The target is the oxygen sensor histidine kinase NreB from Adonisia turfae, possibly just one domain of it.

Target sequence: MLLLVNALLAERASRQQLTVAHHRLRQYALRIQDQAALQERNRIAREIHDAVGHSLTALRIQLENARLFSHSDTHKTEDHLKVAQQLAAKALSEIRQSVSTLQSDPLQGKSLITVLEQLCLDFQQHMNGEFVYTLDVLRPLPTETSATVYRLLQEAMTNVARHSHADHIKLQVKTESGYLWLILEDNGIGFDPAKNTAGFGLSSMKERTAAMGGHLQFITAPGEGCQLRAQLPLVEVMA

The starting design is a 68-residue minibinder: MNELYTSEEAALIALWRALAILRRGDLDDEARAIYLRTIDSALDVLERGDDGSRYEFTPDGKTIRRVN

Co-folded model of the target and the binder:
Amino acid sequence: MLLLVNALLAERASRQQLTVAHHRLRQYALRIQDQAALQERNRIAREIHDAVGHSLTALRIQLENARLFSHSDTHKTEDHLKVAQQLAAKALSEIRQSVSTLQSDPLQGKSLITVLEQLCLDFQQHMNGEFVYTLDVLRPLPTETSATVYRLLQEAMTNVARHSHADHIKLQVKTESGYLWLILEDNGIGFDPAKNTAGFGLSSMKERTAAMGGHLQFITAPGEGCQLRAQLPLVEVMA
Amino acid sequence: MNELYTSEEAALIALWRALAILRRGDLDDEARAIYLRTIDSALDVLERGDDGSRYEFTPDGKTIRRVN
């Protein structure tokens, strides 16, 4: 009797230690992946900054030439101002395009609310049922938090579209009391969370949410629809 | 929530707009000097680079302003 109790306590302690070690290893692996991605981002950012610097030099030359001719040749002045304006537009376009190719910015430099509205409109156009959504995001968010929200919603909507067979879907995204809440409900077939129902990305979504210091919960059972609840802190959290 | 811009992006937008106004060629000397100063300020921001400031357009789309 005492030997069985001691074995159970030792097993519990070993599982707790393994759980802590697994979280530490996962956080370390994410840091290594982020560090390598950050180094490539920094290399690309230096290339972008260098390109902007070349445009800045060309802009200054065009503006100096425009000043030089401002009292003697109106056509040359206009031509130099036109080229300067084209250089400014080109530089802005290059910054926007290069930011969109970085792995850590799936929003392509756009605001979170803008991309969420487009995602909701696209989803609404492609479903055969009722989709109701509320987007109440009252403050700008850190880039990493915004990217996480976008990826979570995109994955969750994909799951609903492919697997739920729902005809009533409700989405709420809101900021409240220092947190962002994402709540997606459907009246579909649901699933058994104790079974791995094949490639829904549930582990990835939980890990991504936890890496931001947040929590992800699924409330579901077979035949009872699904409710996804994500809670993300609005302050940046170092892992 | 509006789309956010970095200080470099805001400077390029301000520069582009000031150049568009100067190209019209219908400004008095006082107004022209204002837009030339705007251009010079935008170029200084571009030379310094991103400083963490963030900007948004007003709802009417006419003005860009800092939000942090």
């Amino acid at each position: 009797m005492l030997l069985l109790v001691n074995a159970l306590l030792a097993e519990r302690a070993s599982r707790q230690q393994l759980t802590v070690a697994h979280h530490r290893l996962r956080q370390y692996a994410l840091r290594i992946q982020d560090q390598a991605a950050l180094q490539e981002r920094n290399r690309i950012a230096r290339e972008i900054h260098d390109a902007v610097g070349h445009s800045l030099t060309a802009l200054r030359i065009q503006l100096e030439n425009a000043r030089l001719f401002s009292h003697s040749d109106t056509h040359k002045t206009e031509d130099h101002l036109k080229v300067a304006q084209q250089l400014a537009a080109k530089a802005l376009s290059e910054i926007r395009q290069s930011v969109s190719t970085l792995q850590s910015d799936p929003l392509q430099g756009k605001s979170l609310i803008t991309v969420l509205e487009q995602l909701c409109l696209d989803f609404q156009q492609h479903m055969n049922g009722e989709f109701v959504y509320t987007l109440d995001v009252l403050r700008p968010l850190p880039t990493e938090t915004s990217a996480t929200v976008y990826r979570l919603l995109q994955e969750a909507m994909t799951n609903v579209a492919r697997h739920s067979h729902a005809d009533h879907i409700k989405l709420q995204v809101k900021t409240e009391s220092g947190y962002l809440w994402l709540i997606l409900e459907d009246n579909g077939i649901g699933f058994d969370p104790a079974k791995n129902t094949a490639g829904f990305g549930l582990s990835s979504m939980k890990e991504r949410t936890a890496a931001m210091g947040g929590h992800l919960q699924f409330i579901t059972a077979p035949g009872e629809g699904c409710q996804l609840r994500a809670q993300l802190p609005l302050v940046e959290v170092m892992a | 929530m509006n789309e956010l811009y970095t200080s470099e992006e805001a400077a390029l937008i301000a520069l582009w707009r000031a150049l568009a106004i100067l190209r019209r060629g219908d400004l008095d000397d006082e107004a022209r000097a204002i837009y030339l100063r705007t251009i010079d300020s935008a170029l200084d921001v571009l030379e310094r680079g991103d400083d963490g400031s963030r900007y948004e357009f007003t709802p009417d789309g006419k003005t860009i302003r800092r939000v942090n």

All structures and binding effects here are computed, and only experiments could confirm them.

The binder starts with two helices against a helical face of the target. On the first, Leu12, Ile13, Leu15, Trp16 and Leu19 cover the target's stretch from Ala84 to Leu92 and nearby Leu59. At either end of this patch, binder Glu9 pairs with target Arg96, and binder Arg23 with target Glu78. On the second helix, Leu43 and Leu46 meet the target's Leu56, while Asp40 and Glu47 form salt bridges with its Arg67 and Arg60.

Problem. Would the binder be predicted to bind better or worse with lysine in place of Leu12?

Solution. Far worse, apparently. Leu12 nestles among the target's Ala88, Ala91 and Leu92, and with lysine there the model finds no reliable placement for the binder. The likely cause is a charge forced into a nonpolar patch, where it must shed water and has no partner. Leu12 stays.

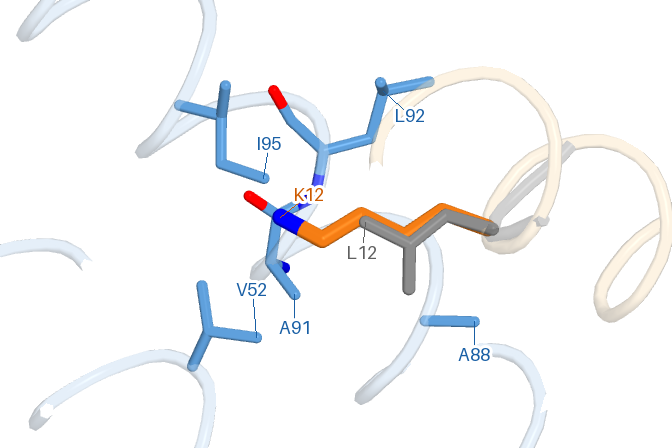
Lysine in place of Leu12, overlaid on the earlier pose near target Ala88, Ala91 and Leu92, with the old side chain gray, the new one orange and target residues blue. In every panel, a dashed line is a polar contact in that particular model; the text follows the consensus of the predictions, so the two can differ.

Problem. Evaluate leucine in place of Arg23 together with histidine in place of Leu46: better binder, worse binder, or equivalent?

Solution. A much worse binder, by prediction, with no dependable pose. Besides its salt bridge to the target's Glu78, Arg23 hydrogen-bonds to Gln85 and lies along Leu81 and Lys82. Leucine can make neither polar interaction. Histidine, meanwhile, brings a polar ring to a spot facing target Leu56. Either mutation could be responsible, and both are dropped.

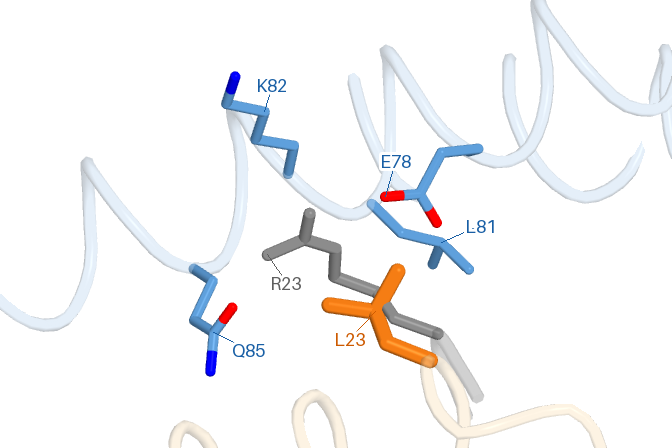
Leucine in place of Arg23, overlaid on the earlier pose beside target Glu78, Leu81, Lys82 and Gln85.

Problem. How does a design with tyrosine in place of Trp16 and leucine in place of Arg54 stack up against the best design so far?

Solution. Ahead of it in predicted binding. Tyrosine keeps an aromatic ring against the target's Gln85 and Ala89, though tryptophan's contact with Ala88 and hydrogen bond to Gln85 disappear. In a binder loop, Arg54 has no lasting partner, whereas leucine finds target Leu38. The binder also shifts, bringing its Leu4, Thr6 and Glu9 to the target's Leu38, Asn42 and Arg41, respectively. The gain may come from this new seating and cannot be assigned to either mutation. Both are carried forward.

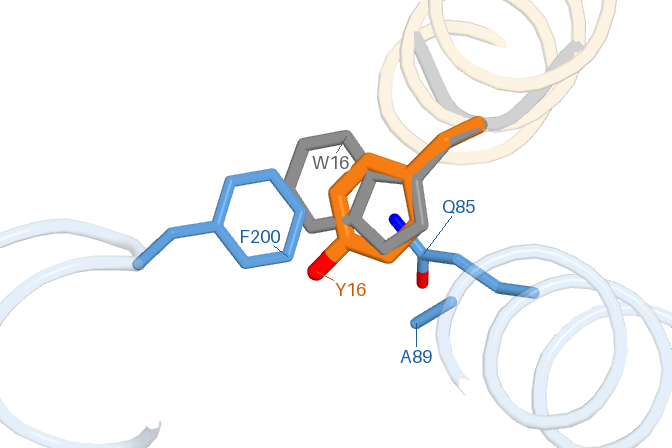
Tyrosine in place of Trp16 near target Gln85, Ala89 and Phe200, with the old binder overlaid on the new pose.

Problem. With leucine in place of Tyr5 and aspartate in place of Arg23, would binding be expected to suffer?

Solution. Yes, severely, and the binder's position becomes uncertain. Tyr5, in the opening loop, only grazes the target's Leu38 and Arg96. Aspartate at 23 is the stronger suspect, since it swaps a long positive side chain for a short negative one near target Glu78, though the pairing prevents a firm verdict. Neither is kept.

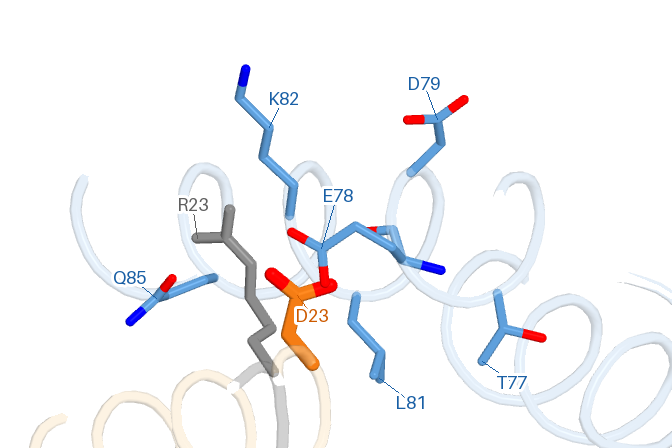
Aspartate in place of Arg23, overlaid on the earlier pose near target Glu78, Asp79, Lys82 and Gln85.

Problem. Describe how a design with alanine in place of Arg23 binds compared with the best design so far.

Solution. It is predicted to bind more weakly. Alanine hardly reaches the target's Glu78, Leu81 and Lys82, and both the salt bridge and the hydrogen bond to Gln85 vanish. Farther off, binder Thr6 leaves target Asn42, and binder Ile39 and Leu43 leave target Leu63. This lone mutation suggests that Arg23 helps seat the whole binder, and arginine is retained.

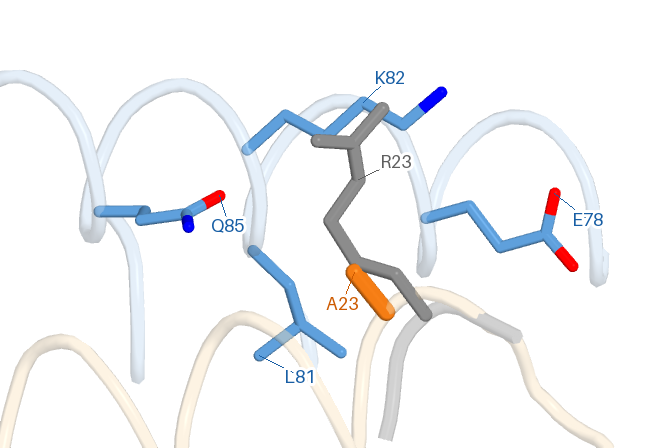
Alanine in place of Arg23, with target Glu78, Leu81, Lys82 and Gln85.

Problem. Is the binder worse with phenylalanine in place of Tyr16 and tyrosine in place of Val67?

Solution. Yes, it is predicted to bind far worse, and no convincing complex emerges. Phenylalanine preserves the ring that meets the target's Gln85 and Ala89, removing only a hydroxyl, and Val67 lies in a loop with no regular target contact. The contacts do not explain so large a loss. Both mutations are discarded.

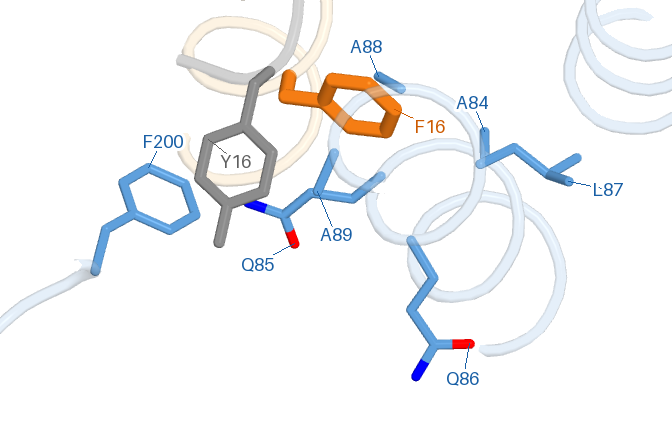
Phenylalanine in place of Tyr16, overlaid on the earlier pose near target Gln85, Ala88, Ala89 and Phe200.

Problem. Would binding be better or worse with alanine in place of Tyr16 and serine in place of Leu54?

Solution. Much worse, according to the model, which cannot settle on a pose. Alanine removes the ring covering the target's Gln85 and Ala89, and serine removes the nonpolar contact with its Leu38. Lost surface coverage at either site or both is a plausible cause. Tyr16 and Leu54 remain.

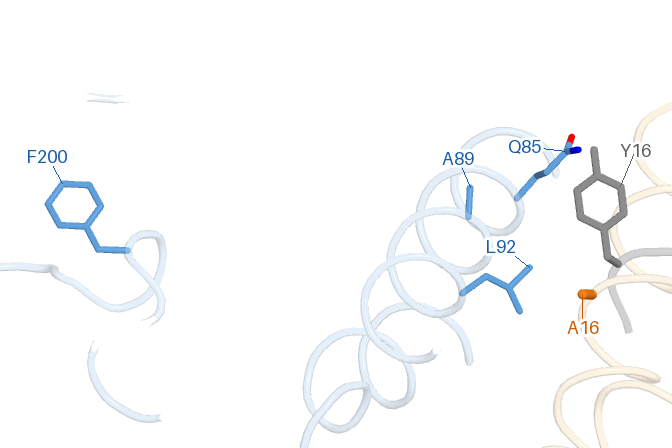
Alanine in place of Tyr16, with target Gln85, Ala89, Leu92 and Phe200.

Problem. Evaluate isoleucine in place of Leu22 with glycine in place of Asp40: better, worse, or equivalent?

Solution. A worse binder, as computed. Ile22 brushes the target's Leu81, a small addition at a position previously out of contact. Glycine gives up the salt bridge to target Arg67 and may also loosen the second helix. The binder shifts, so its Leu46 gains target Val52, but its Leu4, Thr6 and Glu9 lose the target's Leu38, Asn42 and Arg41. Glycine seems the likelier cause, although it is not tested alone. The pair is set aside.

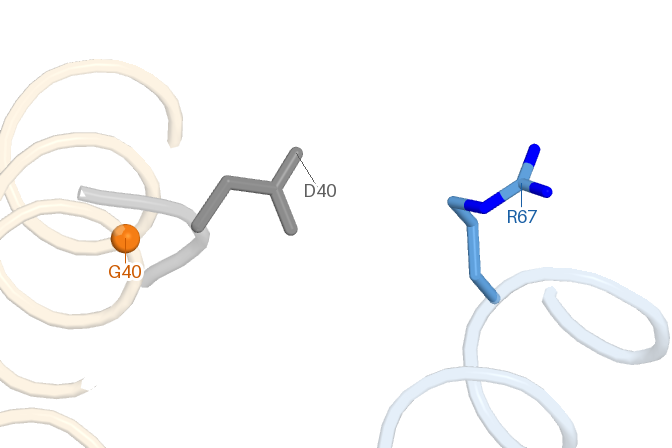
Glycine in place of Asp40, with target Arg67.

Problem. How does a design with alanine in place of Tyr16 and arginine in place of Leu19 compare with the best design so far?

Solution. Far behind it in predicted binding, with no trustworthy placement. The ring at 16 is gone again, and a long charged side chain replaces the leucine fitted against the target's Ala84 and Gln85. Arginine is probably hard to accommodate there, but alanine at 16 has already appeared in a design that fares very poorly, so arginine's share is unclear. Neither goes forward.

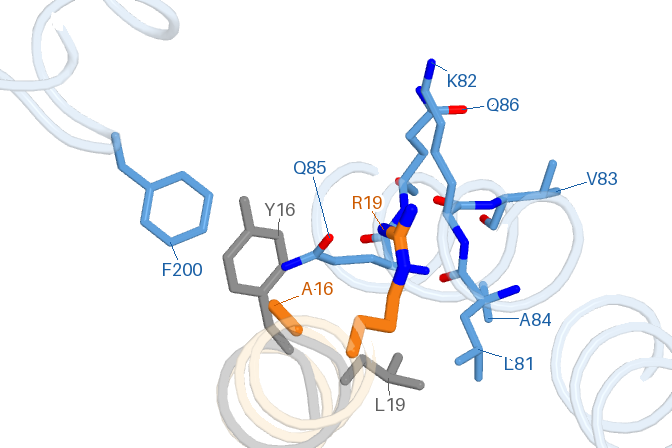
Arginine in place of Leu19 and alanine in place of Tyr16, overlaid on the earlier pose near target Leu81, Ala84 and Gln85.

Problem. Would binding suffer with asparagine in place of Arg23 and isoleucine in place of Val67?

Solution. Yes, the predicted loss is large. Asparagine touches the target's Leu81 but keeps none of arginine's links to Glu78, Lys82 and Gln85, and the binder moves. Position 67 stays out of contact. Polarity without arginine's reach and charge appears insufficient, and the design is dropped.

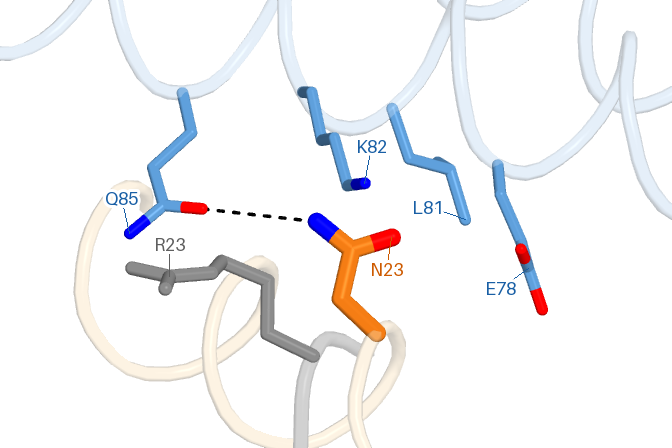
Asparagine in place of Arg23, with target Glu78, Leu81, Lys82 and Gln85.

Problem. Describe the binding of a design with threonine in place of Arg23 and alanine in place of Glu56.

Solution. It is expected to bind much more weakly than the best design so far, and its pose is unresolved. Glu56, on a binder strand, has no consistent target partner. Threonine is short, uncharged and a poor helix former, so suspicion again falls on losing Arg23's link to target Glu78. Neither mutation is adopted.

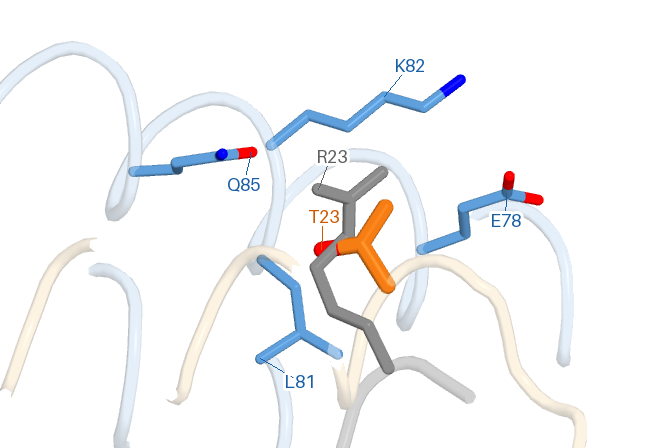
Threonine in place of Arg23, with target Glu78, Leu81, Lys82 and Gln85.

Problem. Is the binder worse with tryptophan in place of Leu36?

Solution. No, it is predicted to bind better. From the second helix, leucine only skims the target's Arg67. Tryptophan spreads across Leu63, Ala66, Arg67 and Leu81 of the target. Its broad ring apparently fills unused space, covering nonpolar side chains and lying against the arginine. As the only mutation, it earns the credit and joins the best design so far.

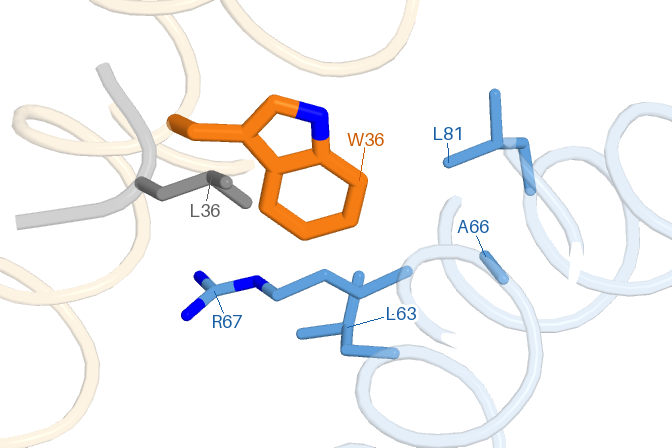
Tryptophan in place of Leu36, with target Leu63, Ala66, Arg67 and Leu81.

Problem. Would binding be better or worse with alanine in place of Glu47 and tyrosine in place of Glu56?

Solution. Neither, as predicted binding is similar. Alanine loses the salt bridge to target Arg60 and keeps just a glancing contact with it and target Leu56. Tyrosine finds no stable partner, and the pose shifts. Exposed salt bridges compete with water, so this one may be worth little, or the shift may compensate. Both glutamates stay.

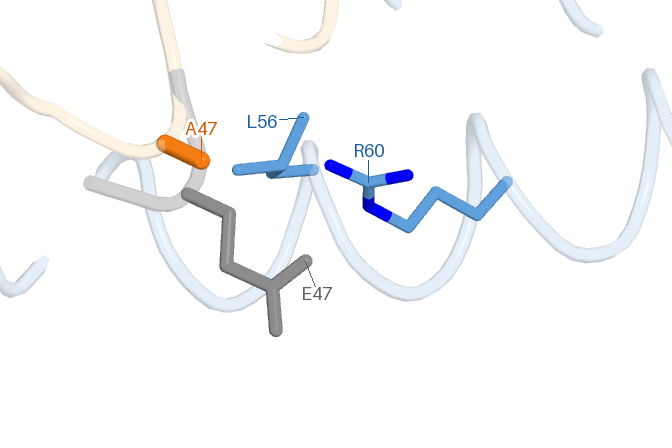
Alanine in place of Glu47, with target Leu56 and Arg60.

Problem. Evaluate leucine in place of Ala14 with methionine in place of Leu46: better, worse, or equivalent?

Solution. A better binder, by prediction. Longer and more flexible than leucine, methionine keeps the target's Leu56 and adds its Val52. Position 14 remains out of contact, so any effect there is presumably indirect. As the pose adjusts, binder Glu9 meets target Ile48, and binder Leu12 and Tyr16 take over target Ala88 from Leu15. The mutations' separate contributions are unknown, and both are kept.

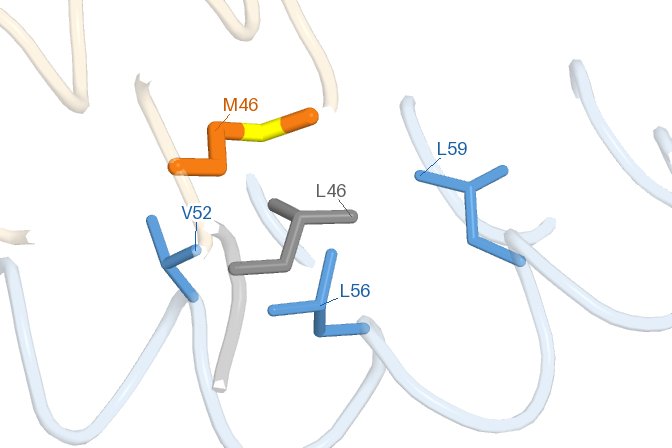
Methionine in place of Leu46, with target Val52, Leu56 and Leu59.

Problem. How does a design with serine in place of Glu9 and isoleucine in place of Leu19 stack up against the best design so far?

Solution. Ahead of it, the model predicts. Glu9 now lies against the target's Ile48 and Ile95, an awkward setting for a charge. Serine keeps the Ile48 contact while removing that charge. Isoleucine holds the target's Ala84 and Gln85 and adds its Leu63 and Leu81, suggesting that the branched shape fits better. Elsewhere, binder Tyr5 gains target Val99, and binder Leu54 gains target Leu102. Either mutation could drive the improvement, and both are retained.

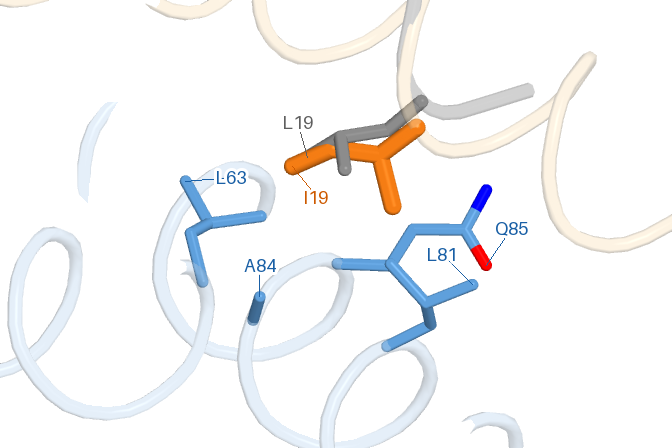
Isoleucine in place of Leu19, with target Leu63, Leu81, Ala84 and Gln85.

This last design is the best overall, with a confidently modelled interface and far better predicted binding than the start.

Final sequence: MNELYTSESAALILLYRAIAILRRGDLDDEARAIYWRTIDSALDVMERGDDGSLYEFTPDGKTIRRVN

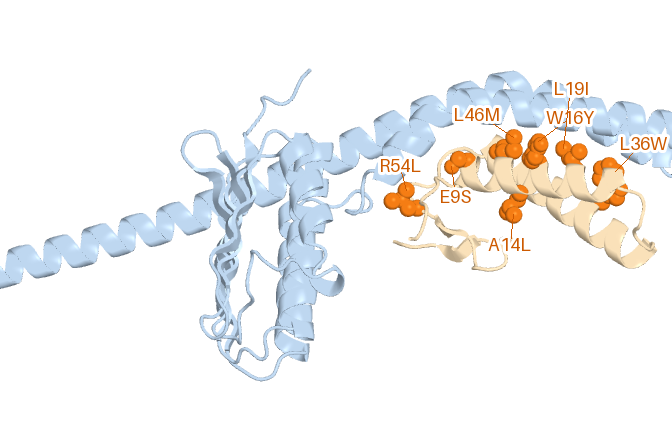
The whole final complex, with the target pale blue, the binder pale orange and side chains that differ from the start as orange spheres.

The predictions favor a binder that covers this target's nonpolar face closely and meets the charges at its edge. On the first helix, that means leucine at 12 against target Ala88, Ala91 and Leu92, tyrosine at 16 over target Gln85 and Ala89, and isoleucine at 19 reaching target Leu63 and Leu81. Arginine at 23, paired with target Glu78 and Gln85, is preferred to every replacement tried. On the second helix, a large aromatic at 36 is the clearest single gain, and aspartate at 40 facing target Arg67 looks worth keeping, while the salt bridge from 47 seems more dispensable. Serine at 9, methionine at 46 and leucine at 14 and 54 also belong to favored designs, though each is introduced alongside another mutation.

The predictions argue against charge at 12 and against shortening the side chain at 23. Less firmly, since these come from paired mutations, they disfavor alanine or phenylalanine at 16, arginine at 19, glycine at 40, and polar replacements for the nonpolar residues at 46 and 54.